The target is a zinc ribbon domain-containing protein.

Target sequence: MKMAEENKIIRLADVGELEADLKKDLAEEEAKGRAADVLYCESISDELPDLGNLPTIDPKTLRPVAHWEEIPGSYEVCAGESGSWSVPATRCANPECGEVNPCGLKTPFCPMCGFRMEDVPYDG

Starting minibinder sequence: SPRIERVLNEYYEVARSIYSKAGKEEYADRNYEMLKEELEIKERRGEYEEVDELLRQLRSIIRKFRGQ

In silico complex, binder last:
């Protein structure tokens, strides 16, 4: 929403336990019949749809970022139908990955670690 | 989307050729799946400028490696 400021701190949480707890509390209170705290039940009933309407984020869409870095002094000889050529060797800069991409193929995502690769150039 | 599928398929053919020669053909499949998922999510969210940017990056790779 345009009303949210960019420097606002956003807290992400798994609210499933809270939602389950509230549903359990509501069911237990309603089971008391005439002894039930009606205002408590109403407050939970008003809040549960708000929790259920929160957007669900797939954690896989929150990809960390890396880049394709040159390996100093290292070159790779590549072959194609037009002949062969040489390119500087490159690898994923994620220190826990280091996957060397073949023939300087700078993909937008690293196929080994899944990180999003910044500075993938295009000619247009 | 037919546009997205066409670019993805062309990209996949290039990536598969390169990764197969390196003995890493499964990486072409992983790359395809990651790209497809990202493009579909961005399209569902209406993030069309980011879809176009990612497709331009894929087309640049296609042109670079098909010219060799």
């Amino acid at each position: 929403m345009k009303m949210a400021e960019e420097n606002k701190i956003i807290r992400l949480a798994d609210v499933g336990e809270l939602e389950a707890d509230l549903k359990k509390d509501l069911a237990e209170e309603e089971a008391k019949g005439r002894a039930a705290d009606v205002l408590y039940c109403e407050s939970i009933s008003d809040e549960l749809p708000d929790l259920g309407n929160l957007p669900t984020i797939d954690p896989k869409t929150l990809r960390p970022v890396a880049h394709w870095e040159e390996i100093p002094g290292s070159y790779e000889v590549c072959a194609g139908e037009s002949g062969s050529w040489s390119v500087p060797a490159t690898r994923c800069a994620n220190p826990e990955c280091g996957e060397v991409n073949p023939c300087g193929l700078k993909t937008p995502f690293c196929p080994m670690c899944g990180f999003r690769m910044e500075d993938v150039p295009y000619d247009g | 989307s037919p546009r997205i599928e066409r670019v993805l398929n062309e990209y996949y053919e290039v990536a598969r050729s390169i990764y197969s020669k390196a003995g890493k053909e499964e990486y072409a499949d992983r790359n395809y799946e990651m790209l497809k998922e990202e493009l579909e999510i961005k399209e569902r969210r209406g993030e069309y400028e980011e879809v176009d940017e990612l497709l331009r990056q894929l087309r640049s790779i296609i042109r670079k490696f098909r010219g060799q």

Every structure here is predicted, and every binding outcome is computed from those models rather than measured.

## Step 1

The starting design serves as the first template. Mutating it with Y11N in helix 1 and R30G in helix 2 gives a large predicted loss of affinity. Binder Y11 only grazes target T107 and P108, while R30 hydrogen-bonds to the backbone of target P111. Neither replacement holds a steady contact. Glycine may also loosen the helix, but the two mutations cannot be judged separately.

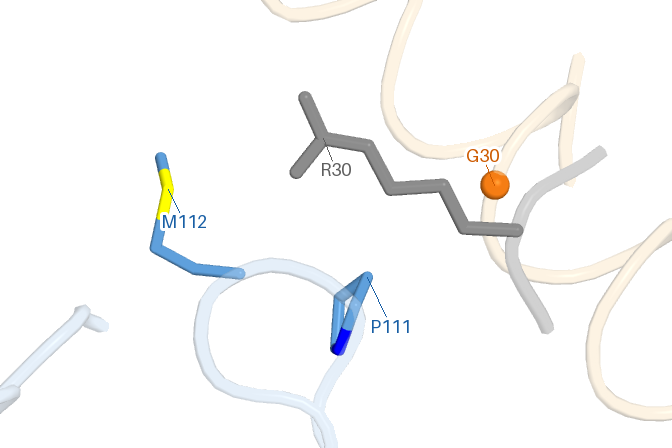
R30G beside target P111 and M112, with the old side chain in gray, the new one in orange and target residues in blue. Dashes in these pictures mark polar contacts in a single prediction; only those that persist from model to model count as bonds in the text.

## Step 2

With I18V in helix 1 and E53Q in helix 3, predicted affinity decreases. Valine still reaches target P102, C103 and L105, as isoleucine does. Glutamine, however, gives up the hydrogen bond and packing that E53 has with target Y122, and binder S60 also stops resting against that ring. A looser hold on the tyrosine may contribute. The template is unchanged.

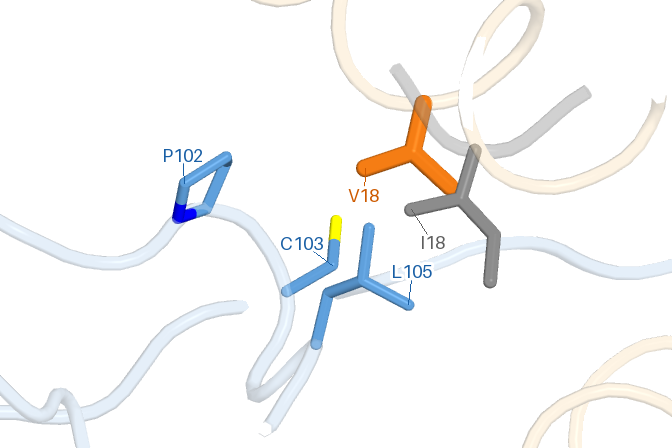
I18V with target P102, C103 and L105.

## Step 3

N31I and E38K in helix 2 join S60M in helix 3, and the modelled interaction gets much weaker. Isoleucine extends its contacts from target T107 to F109 and P111, but K38 leaves target F109, M60 loses target Y122 and D123, and the binder shifts position. Lysine may be unwelcome near positively charged target R116, though the shift makes blame hard to assign. None is kept.

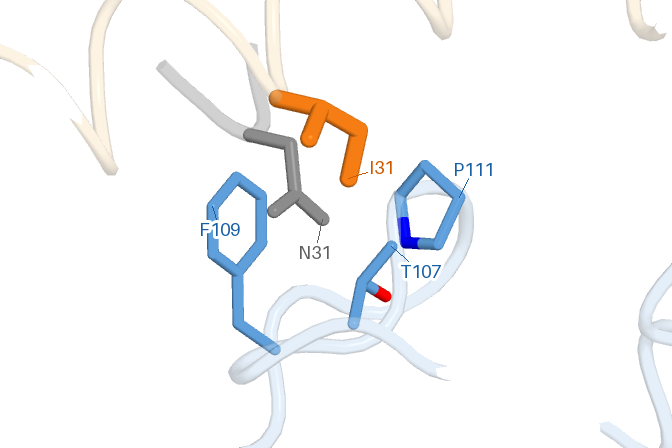
N31I with target T107, F109 and P111.

## Step 4

M34L in helix 2, with E47L and Q68S in loop regions, leaves predicted affinity about the same. Leucine 34 keeps target F109 but drops P111 and G114, and position 47 has no lasting contact either way. Serine 68 loses the hydrogen bonding to target S82 and the contact with W85, suggesting that the binder's last residue contributes little here. The template stays.

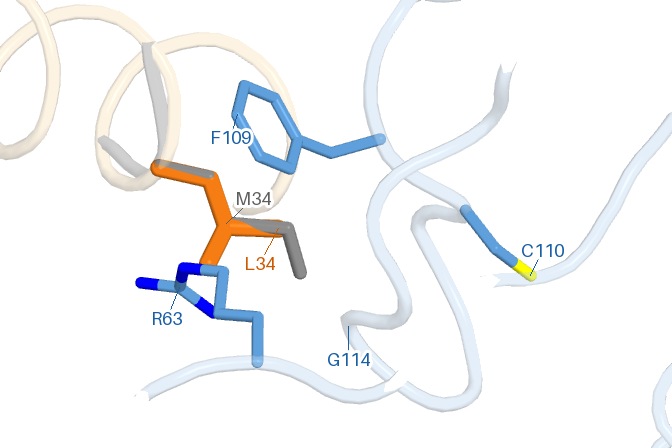
M34L near target R63, F109, C110 and G114, with the old binder laid onto the new pose.

## Step 5

Pairing R30L in helix 2 with L58I in helix 3 is predicted to diminish binding. Leucine's side chain cannot donate the hydrogen bond that R30 gives to the backbone of target P111, and isoleucine 58 falls away from target P108. As in step 1, losing the arginine accompanies a setback, which hints that its bond is useful. Both mutations are dropped.

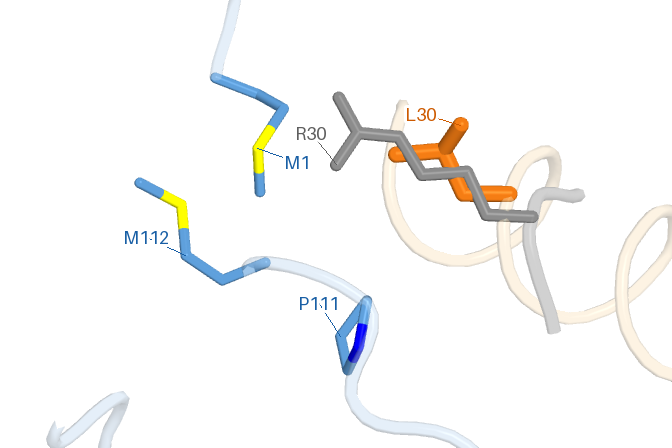
R30L with target M1, P111 and M112.

## Step 6

R63N and F65E, both in helix 3, are expected to reduce affinity. Binder R63 has only a faint contact with target D123 and G124 to lose. F65 lies against target L105, whereas glutamate meets target W85 instead. Putting a charge among these nonpolar side chains is plausibly costly, and binder I18 and A22 also lose target P102. The template is retained.

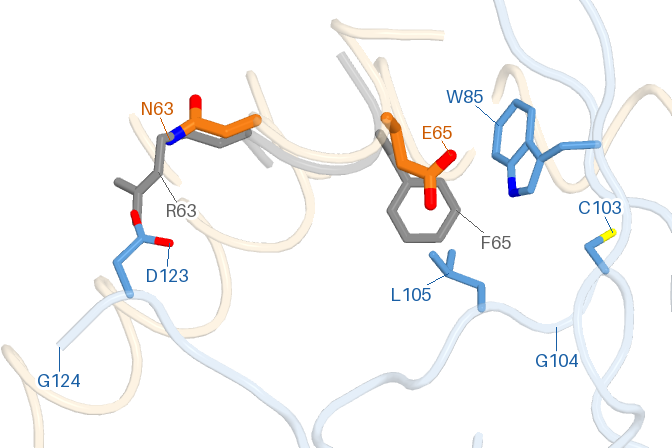
F65E and R63N with target W85, C103, L105, D123 and G124.

## Step 7

Helix 3 takes R56E and I61R, and the result is a predicted loss. Position 56 gives up a glancing contact with target Y122. Where I61 merely brushes the target loop, arginine hydrogen-bonds to its K106 backbone and leans on K106 and P108. Meanwhile binder M34, S60 and Q68 lose contacts, which may outweigh the local additions. Neither mutation carries forward.

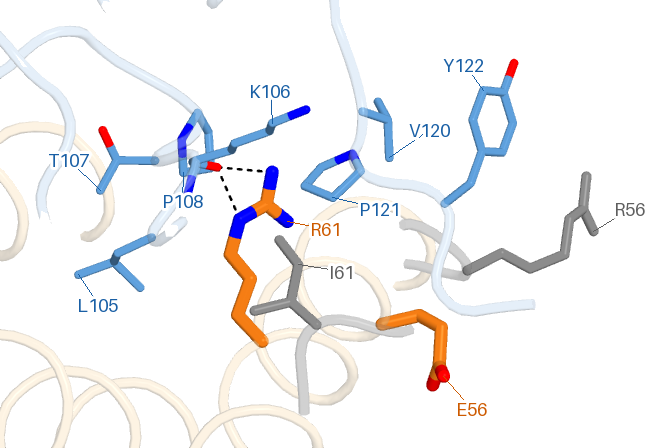
I61R and R56E with target K106, P108 and Y122 and their neighbours.

## Step 8

With N31Q and E37D in helix 2 and E53R in helix 3, predicted affinity increases. N31 simply rests against target T107. Glutamine, one methylene longer, also hydrogen-bonds to T107 and to the backbone of target F109. Arginine 53 trades target Y122 for a salt bridge with D119, while position 37 makes no steady contact before or after.

Elsewhere, binder Y19 gains a hydrogen bond to target N101, and binder E38 a salt bridge to target R116. Better polar pairing is a reasonable explanation, though no single mutation can take the credit. All three enter the template.

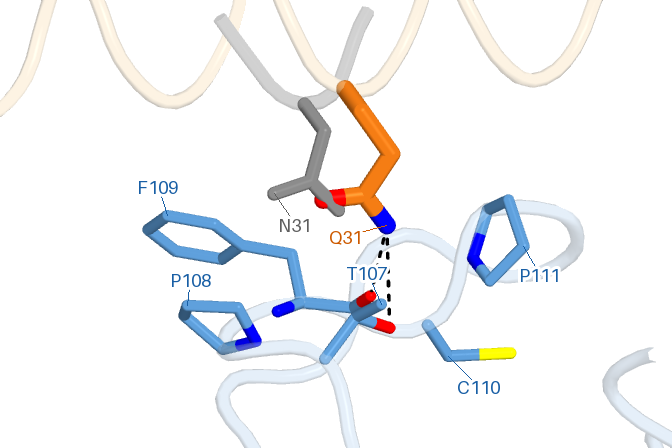
N31Q beside target T107 through P111.

## Step 9

Y19N, Y27H and L54K, one in each helix, bring a large predicted loss. In the template, Y19 hydrogen-bonds to target N101 and covers P102 and P111, Y27 hydrogen-bonds to target E99 and covers P111 and M112, and L54 meets target P108. The variant cannot be placed reliably, so its contacts are unknown. Smaller or charged side chains probably suit this proline-rich surface poorly. The template stands.

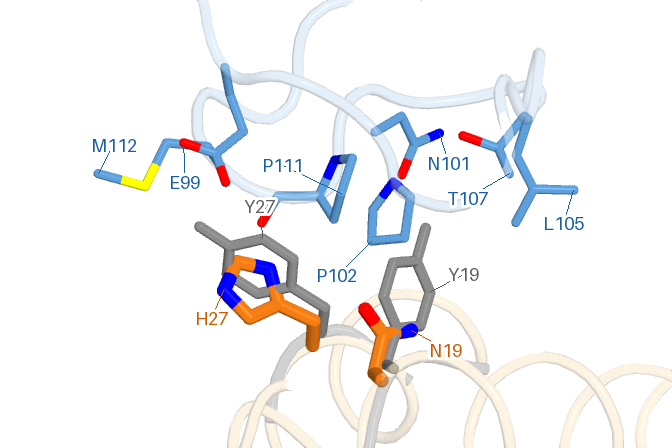
Y19N and Y27H near target E99, N101, P102 and P111, with the variant laid onto the template's pose.

## Step 10

The same positions become Y19R, Y27R and L54R, and predicted affinity decreases sharply. Again no dependable arrangement of the complex emerges. Arginine is long and can donate hydrogen bonds, yet it presumably cannot reproduce the packing of tyrosine and leucine against the target's prolines. These mutations are also discarded.

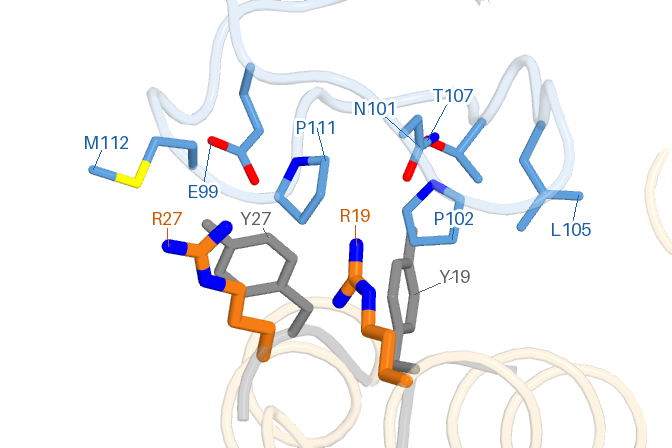
Y19R and Y27R near target E99, N101, P102 and P111, with the variant overlaid on the template's pose.

## Step 11

After Y19F and A22Y in helix 1 and S60A in helix 3, the modelled interaction gets weaker. Phenylalanine keeps target P102 and P111 but lacks the hydroxyl that bonds to N101. Tyrosine 22 adds a hydrogen bond to the target's P102 backbone and a contact with C103, and alanine 60 retains target Y122. However, binder K24 and Y27 both let go of target E99. The lost polar contacts may matter more than the new ones, and the template is kept.

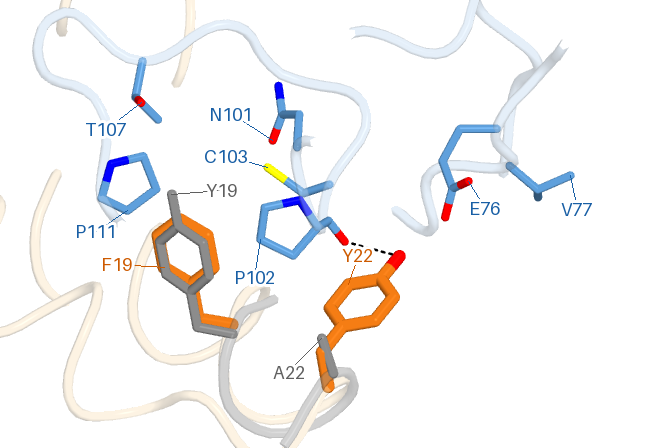
Y19F and A22Y with target N101, P102, C103 and P111.

## Step 12

E38L in helix 2 and F65T in helix 3 are predicted to diminish binding greatly. Leucine preserves the contact with target F109 but cannot form glutamate's salt bridge to target R116. In this template F65 nestles among target C78, W85, C103 and L105, and its backbone bonds to that of target E81. The much smaller threonine keeps only W85. Either change could be costly, and neither is adopted.

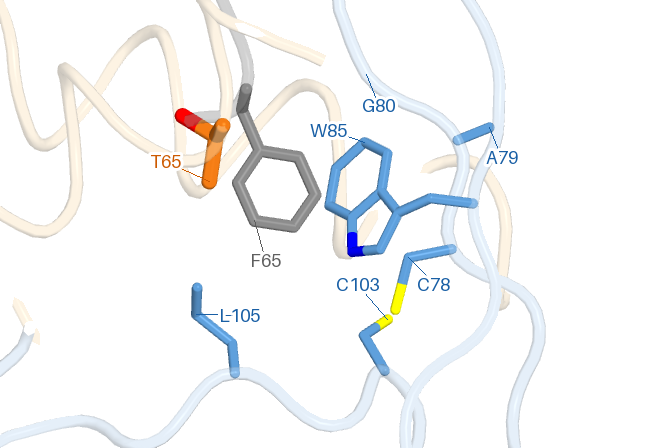
F65T with target C78, W85, C103 and L105.

## Step 13

Q57D and I61L in helix 3 produce a large predicted loss. Q57 sits against target Y122, which the shorter aspartate hardly reaches, while both residues at 61 only skim target L105 and K106. Binder Y19, K64 and F65 also lose contacts. The small local differences do not readily explain so big a drop. The template remains as it is.

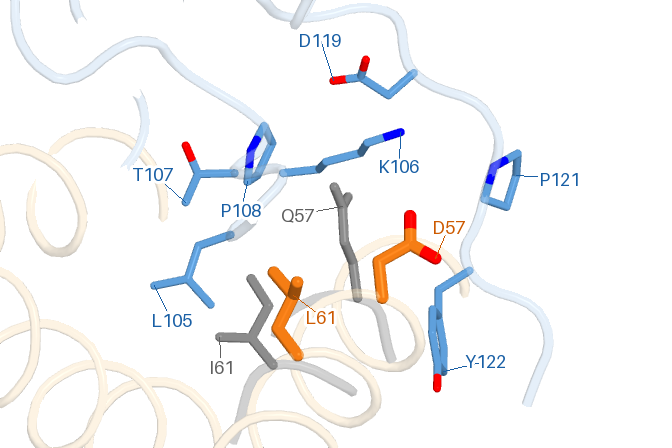
Q57D and I61L with target L105, K106, P121 and Y122.

## Step 14

Q31L and M34L in helix 2 are expected to reduce affinity. Leucine 31 touches target T107 and P111 but cannot make glutamine's hydrogen bonds. Leucine 34 holds target F109 while losing methionine's contacts with target R63 and G114. M34L is part of a neutral set in step 4, but on a different template, so the cost cannot be pinned on Q31L. Both are set aside.

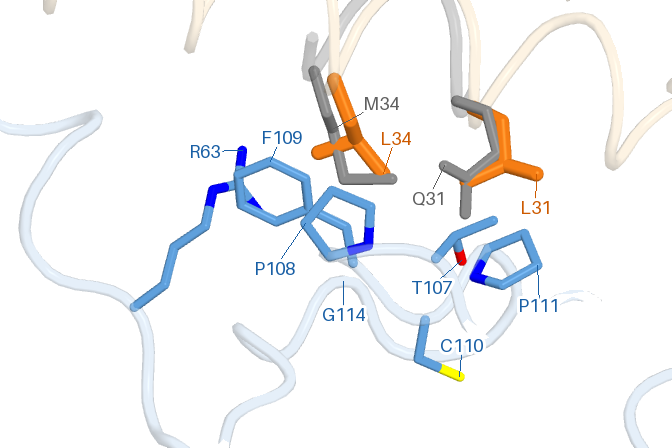
Q31L and M34L with target R63, T107, F109, P111 and G114.

## Step 15

A15L in helix 1 and L35N in helix 2 are predicted to boost binding. Alanine 15 has no steady contact, and leucine only just reaches target L105. Asparagine 35 keeps target F109 but gives up P108, and binder Y19 loses target P111. These contacts do not explain the gain, although a change in how the binder's helices fit together is possible. Both mutations join the template.

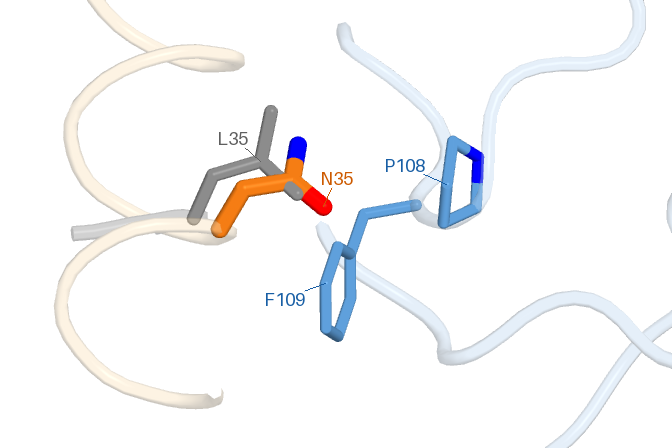
L35N with target P108 and F109.

## Step 16

With Y11L in helix 1 and Q31V in helix 2, predicted affinity holds roughly level. Position 11 loses its light touch on target T107 and P108. Valine 31 lies against target T107 and P111 without glutamine's hydrogen bonds. This tempers the reading of steps 8 and 14: those bonds appear dispensable, at least in this combination. The template keeps Y11 and Q31.

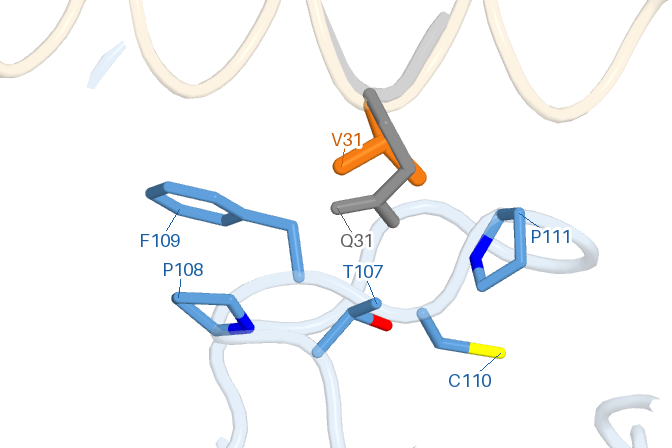
Q31V beside target T107 through P111.

## Step 17

M34L and D37R in helix 2, together with S60K in helix 3, make the modelled interaction weaker. In the current template, binder D37 forms a salt bridge with target K60. Arginine loses it and may be repelled by the like charge. The binder's new lysine leaves target Y122, and leucine 34 keeps target F109 and G114 but loses target R63. Any of these could contribute, and none is kept.

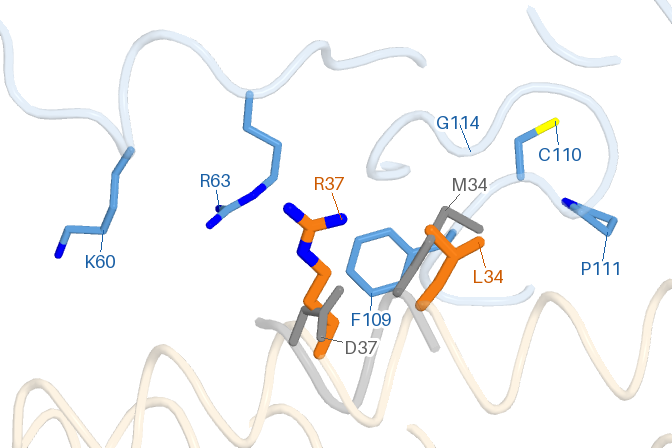
M34L and D37R with target K60, R63, F109 and G114.

## Step 18

R56S and L58M in helix 3 give no clear predicted gain or loss. Serine keeps arginine's contact with target Y122 and adds a hydrogen bond to the backbone of target D123, while methionine loses leucine's contact with target P108. The effects may cancel, or both may be small. The template does not change.

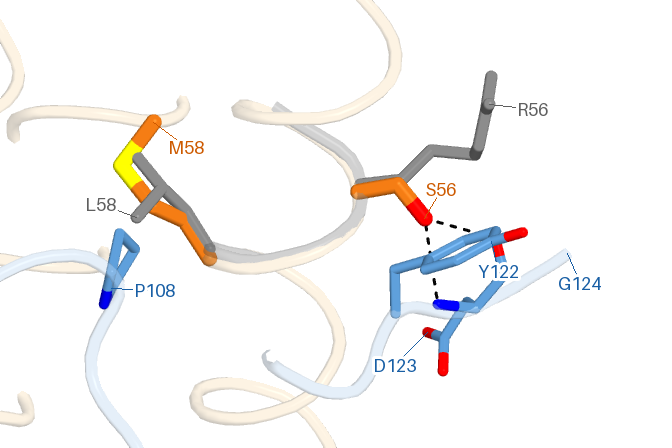
R56S and L58M with target P108, Y122, D123 and G124.

## The final design

The best design is the template from step 15. It carries A15L, N31Q, L35N, E37D and E53R, and its modelled interaction is much stronger than that of the starting design.

Final sequence: SPRIERVLNEYYEVLRSIYSKAGKEEYADRQYEMNKDELEIKERRGEYEEVDRLLRQLRSIIRKFRGQ

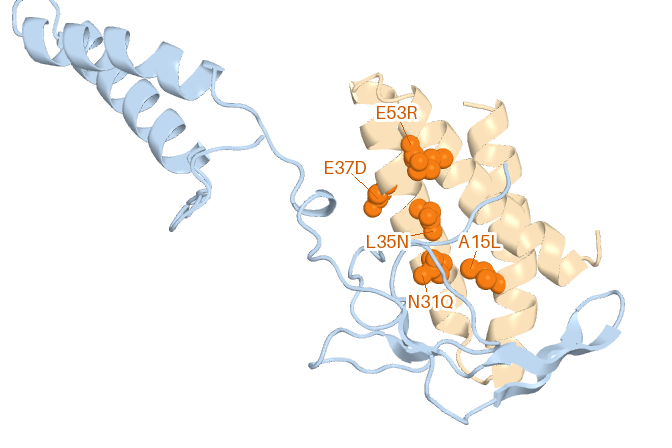
The whole final complex, with the target in pale blue, the binder in pale orange and side chains that differ from the start as orange spheres.

Because every step combines mutations, the preferences of individual positions are inferences. The predictions favor aromatic and nonpolar side chains over the target's loop from E99 to G114. Binder Y19 and Y27 lay their rings against its prolines while hydrogen-bonding to target N101 and E99. Binder I18 and F65 cover target C103 and L105, with F65 also reaching target W85, and binder L54 and M34 cover target P108 and F109, respectively.

Around this patch, the predictions favor complementary polar groups: acidic side chains at binder 37 and 38 for target K60 and R116, lysine at 24 for target E99, and arginine at 30 for the target's P111 backbone. Glutamine at 31 suits target T107 and F109, although valine is tolerated alongside Y11L. In helix 3, binder R53, R56, Q57 and the small S60 gather around target Y122. Leucine at 15 and asparagine at 35 are favored as a pair, for reasons the contacts leave open.

The predictions disfavor combinations that replace the binder's Y19, Y27 or F65, remove R30, take the negative charge from 37 or 38, put a long side chain at 60, or alter Q57 or I61. Binder positions 47 and 68 appear more forgiving. A new local contact is not enough for a predicted gain, so each mutation is best judged by what happens across the whole interface.